The starting design was a 116-residue nanobody directed against a PadR family transcriptional regulator from Cytophagales, possibly a single domain of that protein. Nothing was tested in an assay: all structures and effects on binding were predicted by a model.

Target sequence: MSLHLGVLEEIILIILLSKEETYGFDIAVEYESQFNQTISLPAIHVVLKRLEKKDLVSTRMGEPTQERGGKRKRLYKATSKGYEAARTLQEKRTELWKGVPSFNVAAQ

Starting nanobody: QVQLQESGGGLVQAGGSLRLSCVASGRPEDLYSNVWFRQAPGKERKFVAAIDDDHTSYAESVKGRFTISRDNAKNTVHLQMNSLKPEDTAVYYCHSRGPNGYDSYWGKGTQVTVSS

In silico complex, binder last:
Amino acid sequence: MSLHLGVLEEIILIILLSKEETYGFDIAVEYESQFNQTISLPAIHVVLKRLEKKDLVSTRMGEPTQERGGKRKRLYKATSKGYEAARTLQEKRTELWKGVPSFNVAAQ
Amino acid sequence: QVQLQESGGGLVQAGGSLRLSCVASGRPEDLYSNVWFRQAPGKERKFVAAIDDDHTSYAESVKGRFTISRDNAKNTVHLQMNSLKPEDTAVYYCHSRGPNGYDSYWGKGTQVTVSS
Repeated sequence: MSLHLGVLEEIILIILLSKEETYGFDIAVEYESQFNQTISLPAIHVVLKRLEKKDLVSTRMGEPTQERGGKRKRLYKATSKGYEAARTLQEKRTELWKGVPSFNVAAQ
Repeated sequence: QVQLQESGGGLVQAGGSLRLSCVASGRPEDLYSNVWFRQAPGKERKFVAAIDDDHTSYAESVKGRFTISRDNAKNTVHLQMNSLKPEDTAVYYCHSRGPNGYDSYWGKGTQVTVSS
């Protein structure tokens, strides 16, 4: 098995883990809040589809609401396999960072 | 074509309040979401708040002080800013995207200056 996740795949998976179950726009807003950069909904959905194909995320259709004009929205949730994949990568990144020496970056 | 125009900025003393507005024109019913960002001089642009049909979200630095709301009848989003601090000084930008999520629309920004 390959735990080869792209950077955006890992980020979106972690966002889903921090939320129980949510929809694409909420994921986009969380990304924008954490990284202060916009992200397109198609980019989010491409990543979610890849994660679903890897069994790291599951989806279902939510219930219609009057506020959405009766339209349902697709909800996403990280799986237990998704949790293990994200946890493993976070541990590896932390170990790699321990090898990074202090740098004297220009302060002024 | 959708156009966004911010208003309501200005100079205010610390502890004061301002209310920003973002008015959408063109085809505003095509908009999916509304987000406020701000940018202080020499700093990166930062997320402030967002609103859609189901949810609001706030940057931690403004939570409890700022309130985002939407008036669909007027195609307007508001940002009520209370208990303002000098670190809130920035140009505030309204951002929105179309229903397919590809189109990104920005206002020209409104200056907020909070004096100590």

Residues are numbered sequentially along each chain, without an antibody numbering scheme. The nanobody engaged the target through all three complementarity-determining regions (CDRs) and its framework. Tyr32 and Ser33 of CDR1 lay against target Phe25. In CDR2, Ala50 met target Val29, Asp52 hydrogen-bonded to target Tyr23, and Asp54 formed salt bridges with target Arg68 and Lys73. In CDR3, Arg97 paired with target Glu32 and Tyr102 rested on target Pro42. Framework residues Phe37, Lys46, Phe47 and Trp106 covered the target's surface from Val29 to Thr38.

Each variant was built on the best design so far, termed the working design, and compared with it.

## Variant 1: positions 95 and 97

His95Tyr with Arg97Ile, both in CDR3, left the working design with a large advantage in predicted binding. His95 had rested on target Thr38, while Arg97 had bridged to target Glu32 and lain along Leu41. The variant could not be placed reliably. Isoleucine cannot form a salt bridge, a plausible cost, although the bulkier tyrosine may also have contributed.

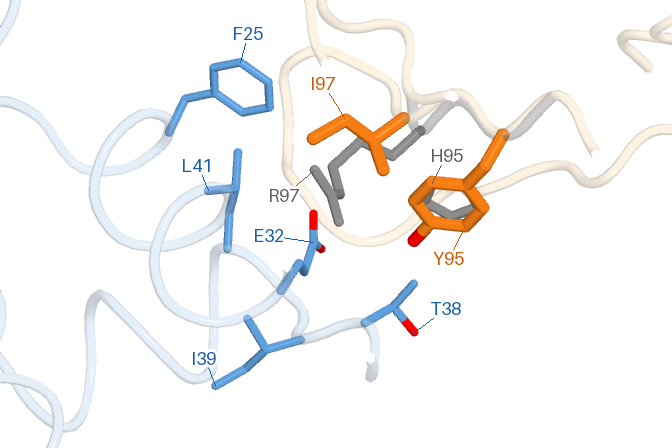
Arg97Ile and His95Tyr, laid onto the earlier pose near target Glu32, Thr38 and Leu41, with old side chains gray, new ones orange and target residues blue. In every panel, a dashed line is a polar contact in that particular model; some don't hold up in repeat predictions, and the text doesn't count them.

## Variant 2: positions 33 and 101

According to the prediction, the variant carrying Ser33Ala (CDR1) and Gly101Gln (CDR3) bound far worse than the working design. Ser33 had contacted target Phe25, and Gly101 had grazed target Ser40, Leu41 and Pro42. No dependable pose emerged, so the loss of a hydroxyl could not be separated from the addition of bulk.

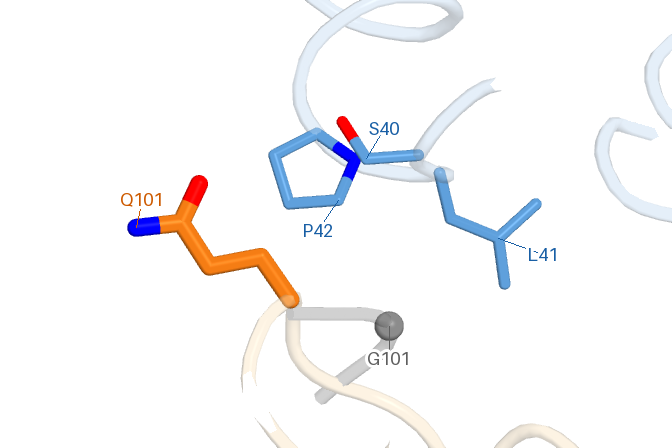
Gly101Gln, laid onto the earlier pose beside target Ser40, Leu41 and Pro42.

## Variant 3: positions 35 and 101

Modelled binding strength with Val35Ser (CDR1) and Gly101Phe seemed lower than for the working design. Val35 had only brushed target Glu32, and the variant's placement was uncertain. Glycine allows backbone turns that other residues resist, so its value may have lain in shaping CDR3.

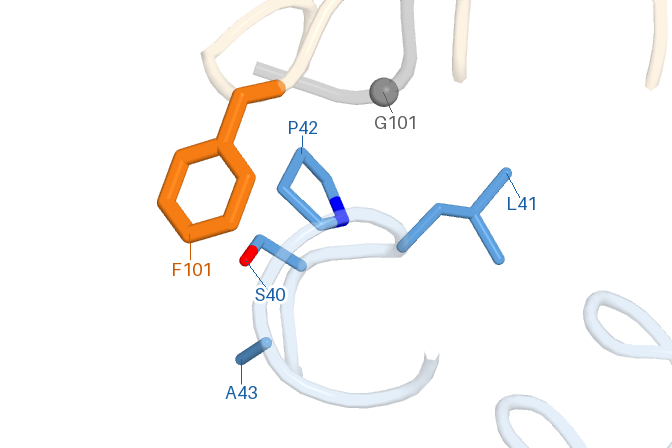
Gly101Phe, superposed on the earlier pose near target Ser40 to Ala43.

## Variant 4: positions 50, 53 and 101

The net result of Ala50Pro and Asp53Leu in CDR2, together with Gly101Asp, was much poorer predicted binding. Ala50 had sat against target Val29, and Asp53 at the fringe of target Arg68. No convincing complex was obtained. Proline could have distorted the strand leading into CDR2, while aspartate would poorly suit the nonpolar target Leu41 and Pro42.

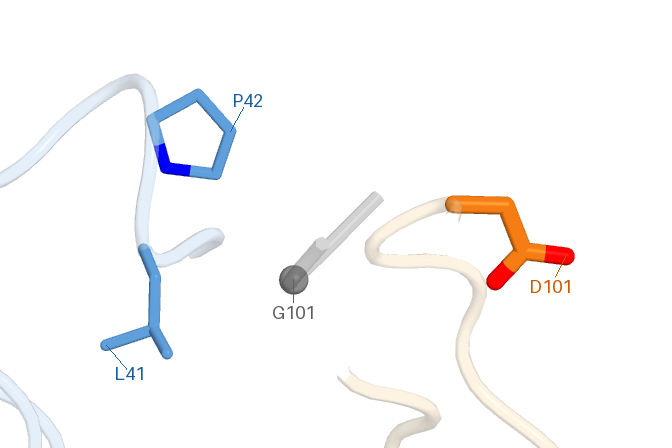
Gly101Asp, laid onto the earlier pose beside target Leu41 and Pro42.

## Variant 5: positions 33, 53 and 101

Ser33Met, Asp53Ser and Gly101Lys rendered the binder far less potent in the model. Long side chains replaced small ones facing target Phe25 and Leu41, and a negative charge near target Arg68 disappeared. Crowding was conceivable, but the binding mode was too uncertain to show it.

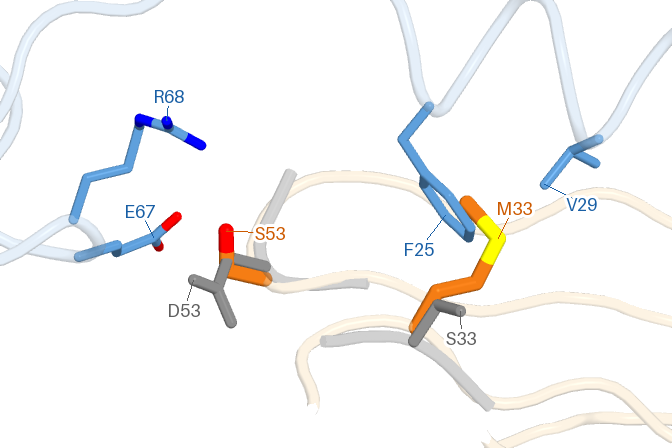
Ser33Met and Asp53Ser, superposed on the earlier pose with target Phe25, Val29, Glu67 and Arg68.

## Variant 6: positions 53 and 97

With Asp53Glu and Arg97Asn, predicted binding suffered greatly, and no trustworthy pose was found. Position 53 kept its charge, whereas asparagine lacked both the charge and the reach with which Arg97 had engaged target Glu32. As with isoleucine, losing that pairing was a reasonable but unisolated explanation.

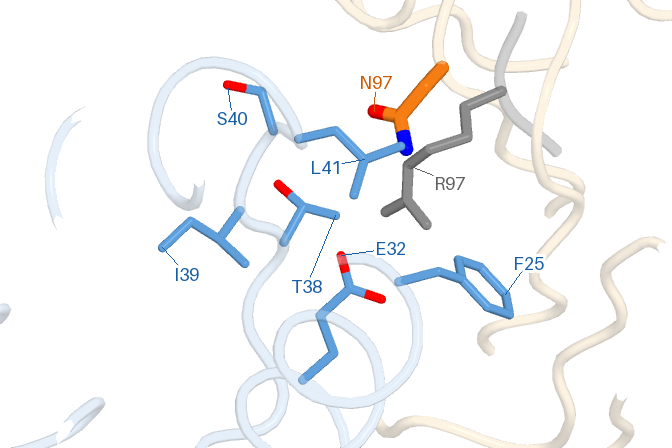
Arg97Asn, with target residues including Glu32, Ile39 and Leu41.

## Variant 7: positions 101 and 102

Set against the CDR3 pair Gly101Leu and Tyr102Ile, the working design held a wide lead in computed binding. The variant's orientation was unresolved. Tyr102 had covered target Pro42, and aromatic rings stack well on proline, an interaction that a branched aliphatic side chain might not reproduce.

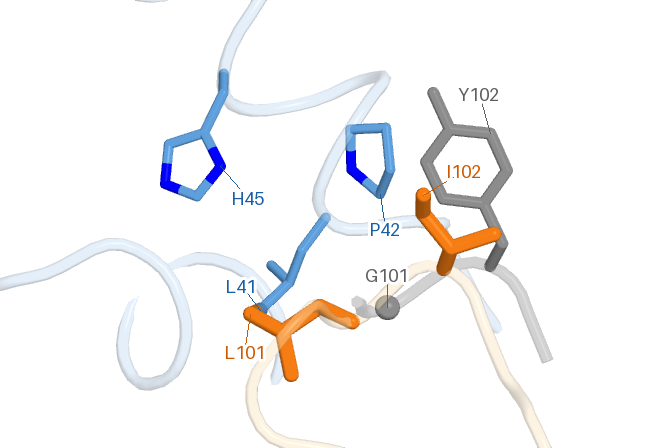
Gly101Leu and Tyr102Ile, near target Leu41, Pro42 and His45.

## Variant 8: positions 33, 95 and 100

The model indicated that Ser33Gly, His95Trp and Asn100Asp made the nanobody bind far worse than the working design. These mutations removed the side chain facing target Phe25, enlarged the one on target Thr38, and charged a CDR3 residue that had skimmed target Pro42. Without a credible pose, their effects could not be distinguished.

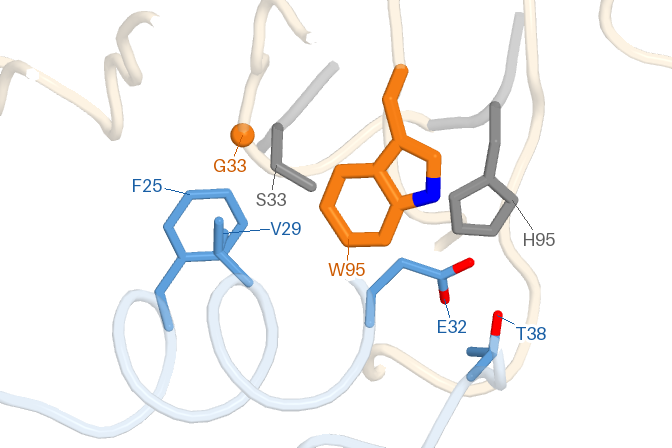
His95Trp and Ser33Gly, with target Phe25, Val29, Glu32 and Thr38.

## Variant 9: positions 50, 100 and 102

Predicted binding strength with Ala50Leu, Asn100Ile and Tyr102Trp appeared far below that of the working design. The mutations added nonpolar bulk opposite target Val29 and Pro42, yet the model settled on no arrangement. Those patches may have had little spare room, and an aromatic ring at position 102 did not suffice in this combination.

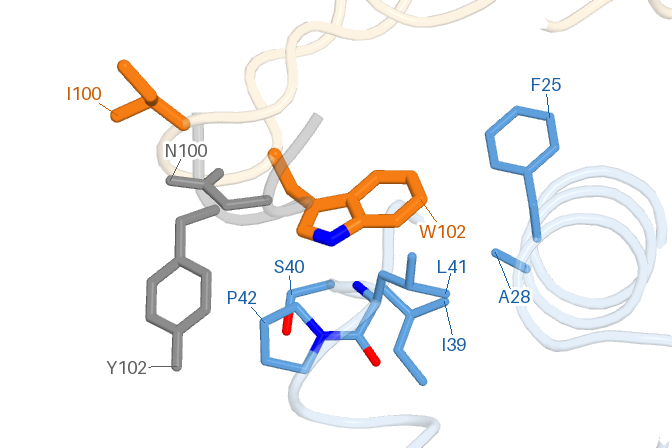
Tyr102Trp and Asn100Ile, with target residues including Phe25, Leu41 and Pro42.

## Variant 10: positions 35, 53 and 102

Taken together, Val35Ala, Asp53Glu and Tyr102Pro gave poorer predicted binding. Ala35 made no persistent contact, and Glu53 grazed target Glu67 instead of Arg68. Pro102 merely brushed target Ser40, giving up the tyrosine's cover of Pro42, and the binder's Arg97 came away from target Leu41. A looser CDR3 grip was therefore a likely contributor.

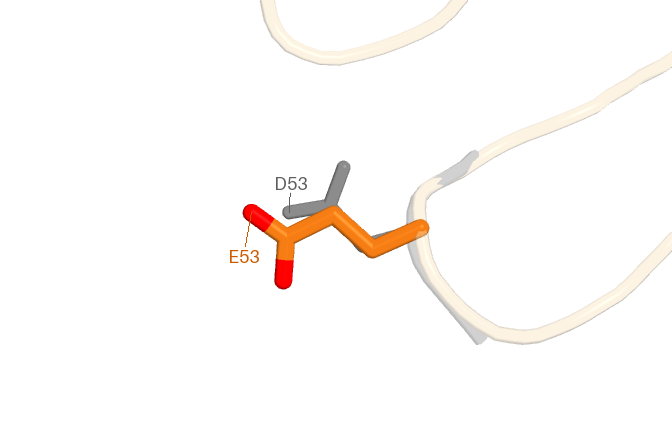
Asp53Glu, with the old binder laid onto the new pose and no target residue close enough to draw.

## Variant 11: positions 52, 100 and 101

Asp52Ser (CDR2), Asn100Ile and Gly101Glu made the binder less potent by prediction, and its position on the target became unclear. Asp52 had hydrogen-bonded to target Tyr23 while lying against that ring and Phe25. A short, neutral serine might not replace a carboxylate as partner to the tyrosine hydroxyl, though the CDR3 mutations could equally have mattered.

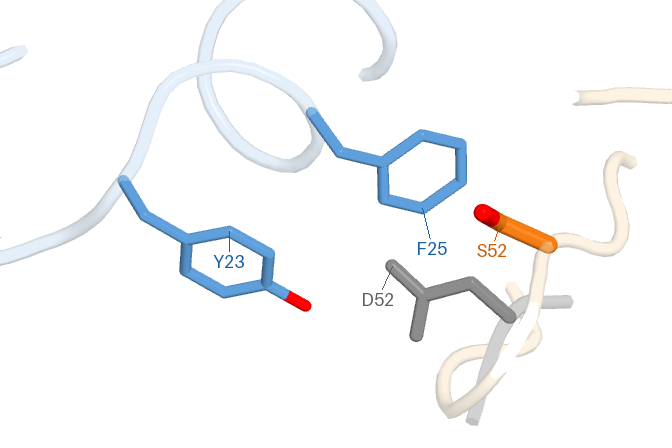
Asp52Ser, beside target Tyr23 and Phe25.

## Variant 12: positions 33 and 101

As for Ser33Tyr with Gly101Val, modelled binding suffered. A ring at position 33 might in principle have stacked on target Phe25, where the serine had sat, but no reliable complex supported this. Valine also restricted the CDR3 backbone beside target Leu41, so either mutation could have been responsible.

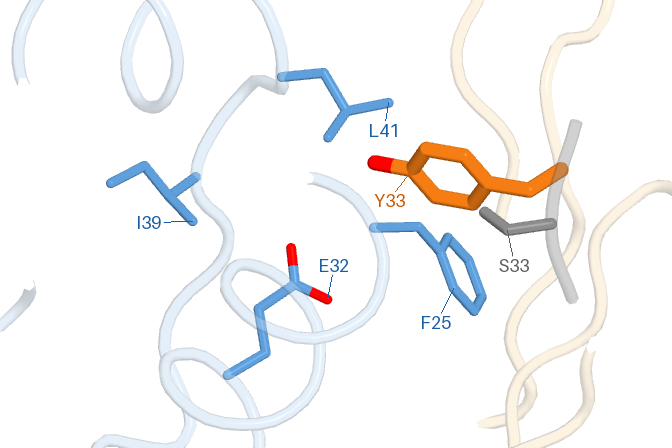
Ser33Tyr, with target Phe25, Glu32, Ile39 and Leu41.

## Variant 13: positions 30, 54 and 55

For Asp30Ile (CDR1) with Asp54Thr and His55Leu (CDR2), a large advantage in predicted binding went to the variant. His55 had scarcely reached target Tyr23, whereas Leu55 nestled against target Phe25, Asp26 and Val29. Thr54 gave up the salt bridges to target Arg68 and Lys73 and made only glancing contacts, but the binder's Asp53 took over the pairing with Lys73. Position 30 had no lasting contact before or after.

Elsewhere in the binder, Val35 replaced Tyr32 against target Phe25, while Phe37 left target Asn36 and His95 left target Thr38. Burying leucine on a largely nonpolar helix face was the most apparent source of the gain, although no mutation was tested alone. This variant became the working design.

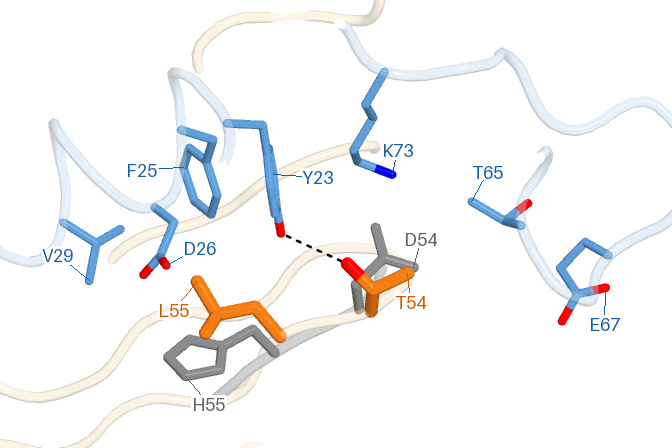
Asp54Thr and His55Leu, with target residues including Tyr23, Phe25, Asp26, Val29 and Lys73.

## Variant 14: positions 35, 51 and 54

The variant with Val35Pro, Ile51Leu (CDR2) and Thr54Asp was predicted to bind far worse than the new working design, and could not be positioned with confidence. Val35 had pressed on target Phe25, which Ile51 only skimmed. Proline may have disrupted the strand there. Restoring aspartate at position 54, once a partner of target Lys73, did not offset whatever was lost.

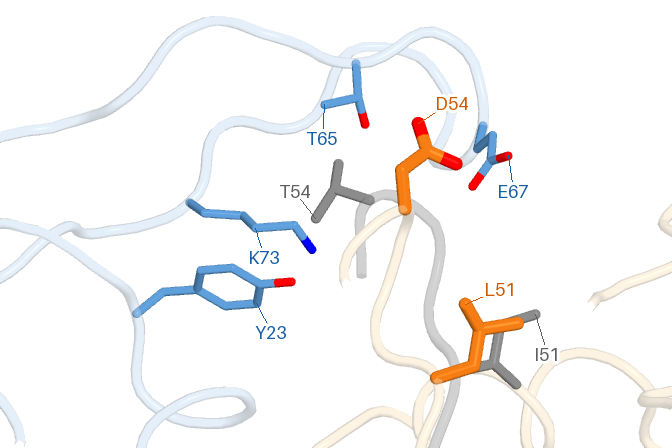
Thr54Asp and Ile51Leu, near target Tyr23, Thr65, Glu67 and Lys73.

## Variant 15: positions 50 and 102

Computed binding strength with Ala50Val and Tyr102Met seemed much lower than for the working design, and the pose was indeterminate. Like proline and leucine, valine may have been too large opposite target Val29. However, the ring on target Pro42 was removed at the same time.

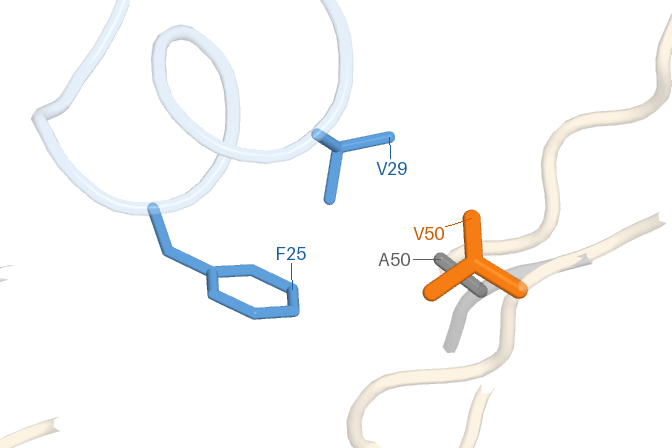
Ala50Val, beside target Phe25 and Val29.

## Variant 16: positions 52 and 102

The upshot of Asp52Asn and Tyr102His was far poorer predicted binding. His102 still lay on target Pro42. Asn52 kept target Phe25 but lost both the hydrogen bond and the packing with target Tyr23, suggesting that the carboxylate mattered beyond its shape.

The binder's Asp53 also parted from target Lys73, Val35 from target Phe25, and Phe37 from target Glu32. Renewed contacts from the binder's Tyr32 to target Phe25 and Leu41, and from His95 to target Thr38, evidently did not compensate.

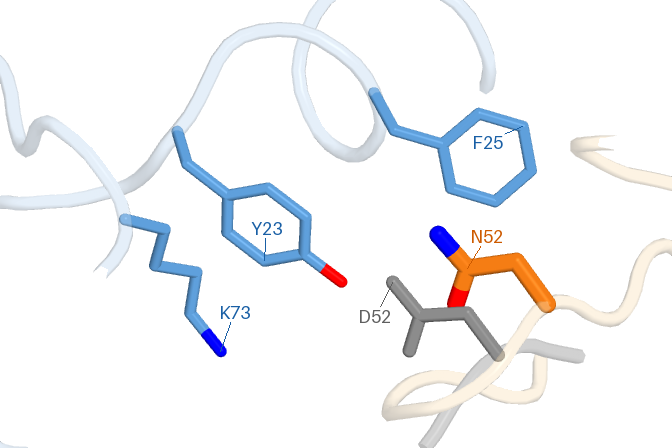
Asp52Asn, with target Tyr23, Phe25 and Lys73.

## Variant 17: positions 53, 101 and 102

Asp53Glu, Gly101Met and Tyr102Leu left the binder less potent in the prediction. The longer Glu53 abandoned target Lys73, hydrogen-bonding instead to target Thr65 and lying against Glu67 and Arg68, which the binder's Tyr32 now also reached. Met101 settled on target Leu41, showing that a side chain could fit there, but Leu102 lost hold of the target. The forfeited salt bridge and Pro42 contact may have outweighed these additions.

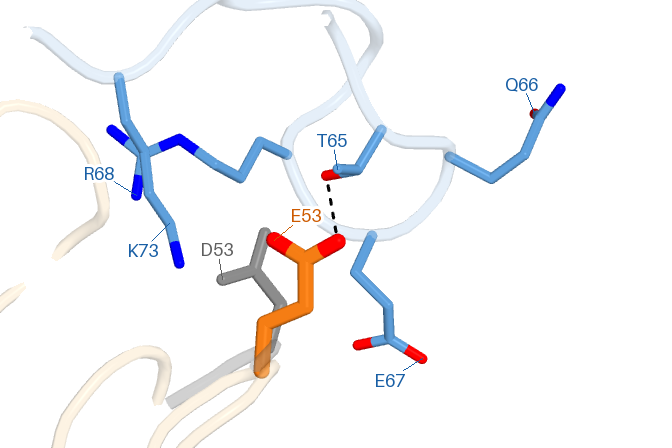
Asp53Glu, beside the target segment Thr65 to Arg68 and Lys73.

## Variant 18: positions 32 and 57

In the case of Tyr32Asp (CDR1) with Ser57Lys (CDR2), predicted binding improved. Neither residue at position 32 made a stable contact. Ser57 had just reached target Val29, whereas Lys57 stretched across target Val29, Glu30 and Ser33 and formed a salt bridge with Glu30, despite approaching the like-charged target Lys19.

The binder's Thr54 and Leu55 closed on target Tyr23 and its Tyr102 gained target Leu41, while its Phe47 and Leu55 released target Val29. Lysine's hydrocarbon stem and charged tip suited this helix and probably explained the gain, though an indirect effect of Asp32 was not excluded. Both mutations were retained.

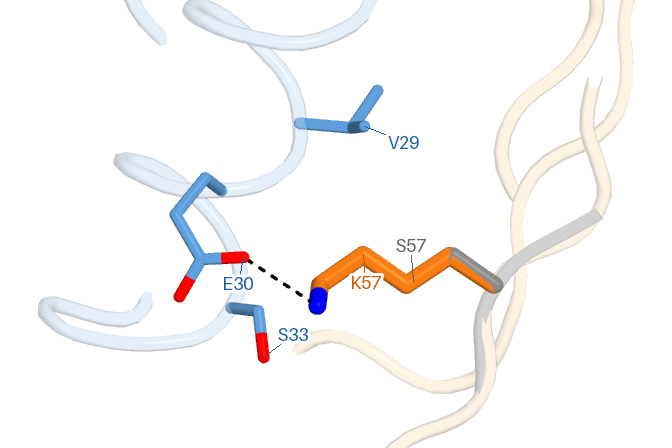
Ser57Lys, with target Val29, Glu30 and Ser33.

## The final design and the target's preferences

The best design carried Asp30Ile, Tyr32Asp, Asp54Thr, His55Leu and Ser57Lys. It had a confidently modelled interface and was predicted to bind far better than the starting nanobody.

Final sequence: QVQLQESGGGLVQAGGSLRLSCVASGRPEILDSNVWFRQAPGKERKFVAAIDDTLTKYAESVKGRFTISRDNAKNTVHLQMNSLKPEDTAVYYCHSRGPNGYDSYWGKGTQVTVSS

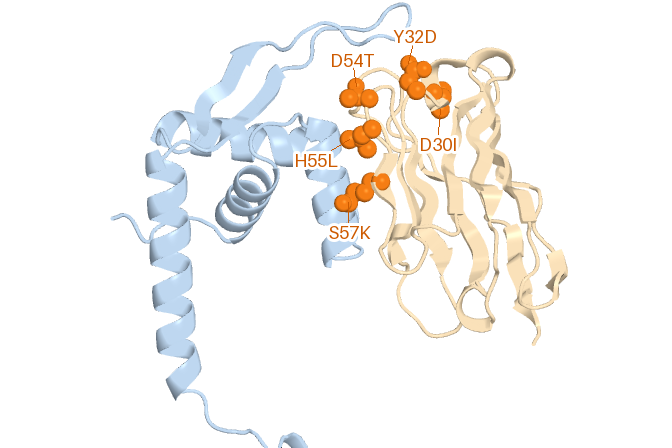
The final complex, with the target pale blue, the binder pale orange and side chains that differ from the start as orange spheres.

Because mutations always came in groups, preferences at single positions remained inferences. The predictions favored close packing around target Tyr23, Phe25 and Val29, supplied by leucine at binder position 55, valine at 35 and small residues at 33 and 50. Around this patch they favored well-placed polar partners: Asp52 for target Tyr23, Asp53 and Thr54 for target Lys73, Lys57 for target Glu30, and Arg97 for target Glu32. Tyrosine suited position 102, where it finally covered target Leu41 and Pro42 and hydrogen-bonded to target His45. The framework's Phe37, Lys46, Phe47 and Trp106, never varied, held the target from Glu32 to Thr38.

The predictions argued against enlarging the binder's Ala50, removing the charge of Asp52 or Arg97, and introducing proline at 35, 50 or 102. Every variant that replaced Ser33, Val35, Asp53, His95, Asn100, Gly101 or Tyr102 also fared worse, so even lightly contacting residues were not safe to assume free for change.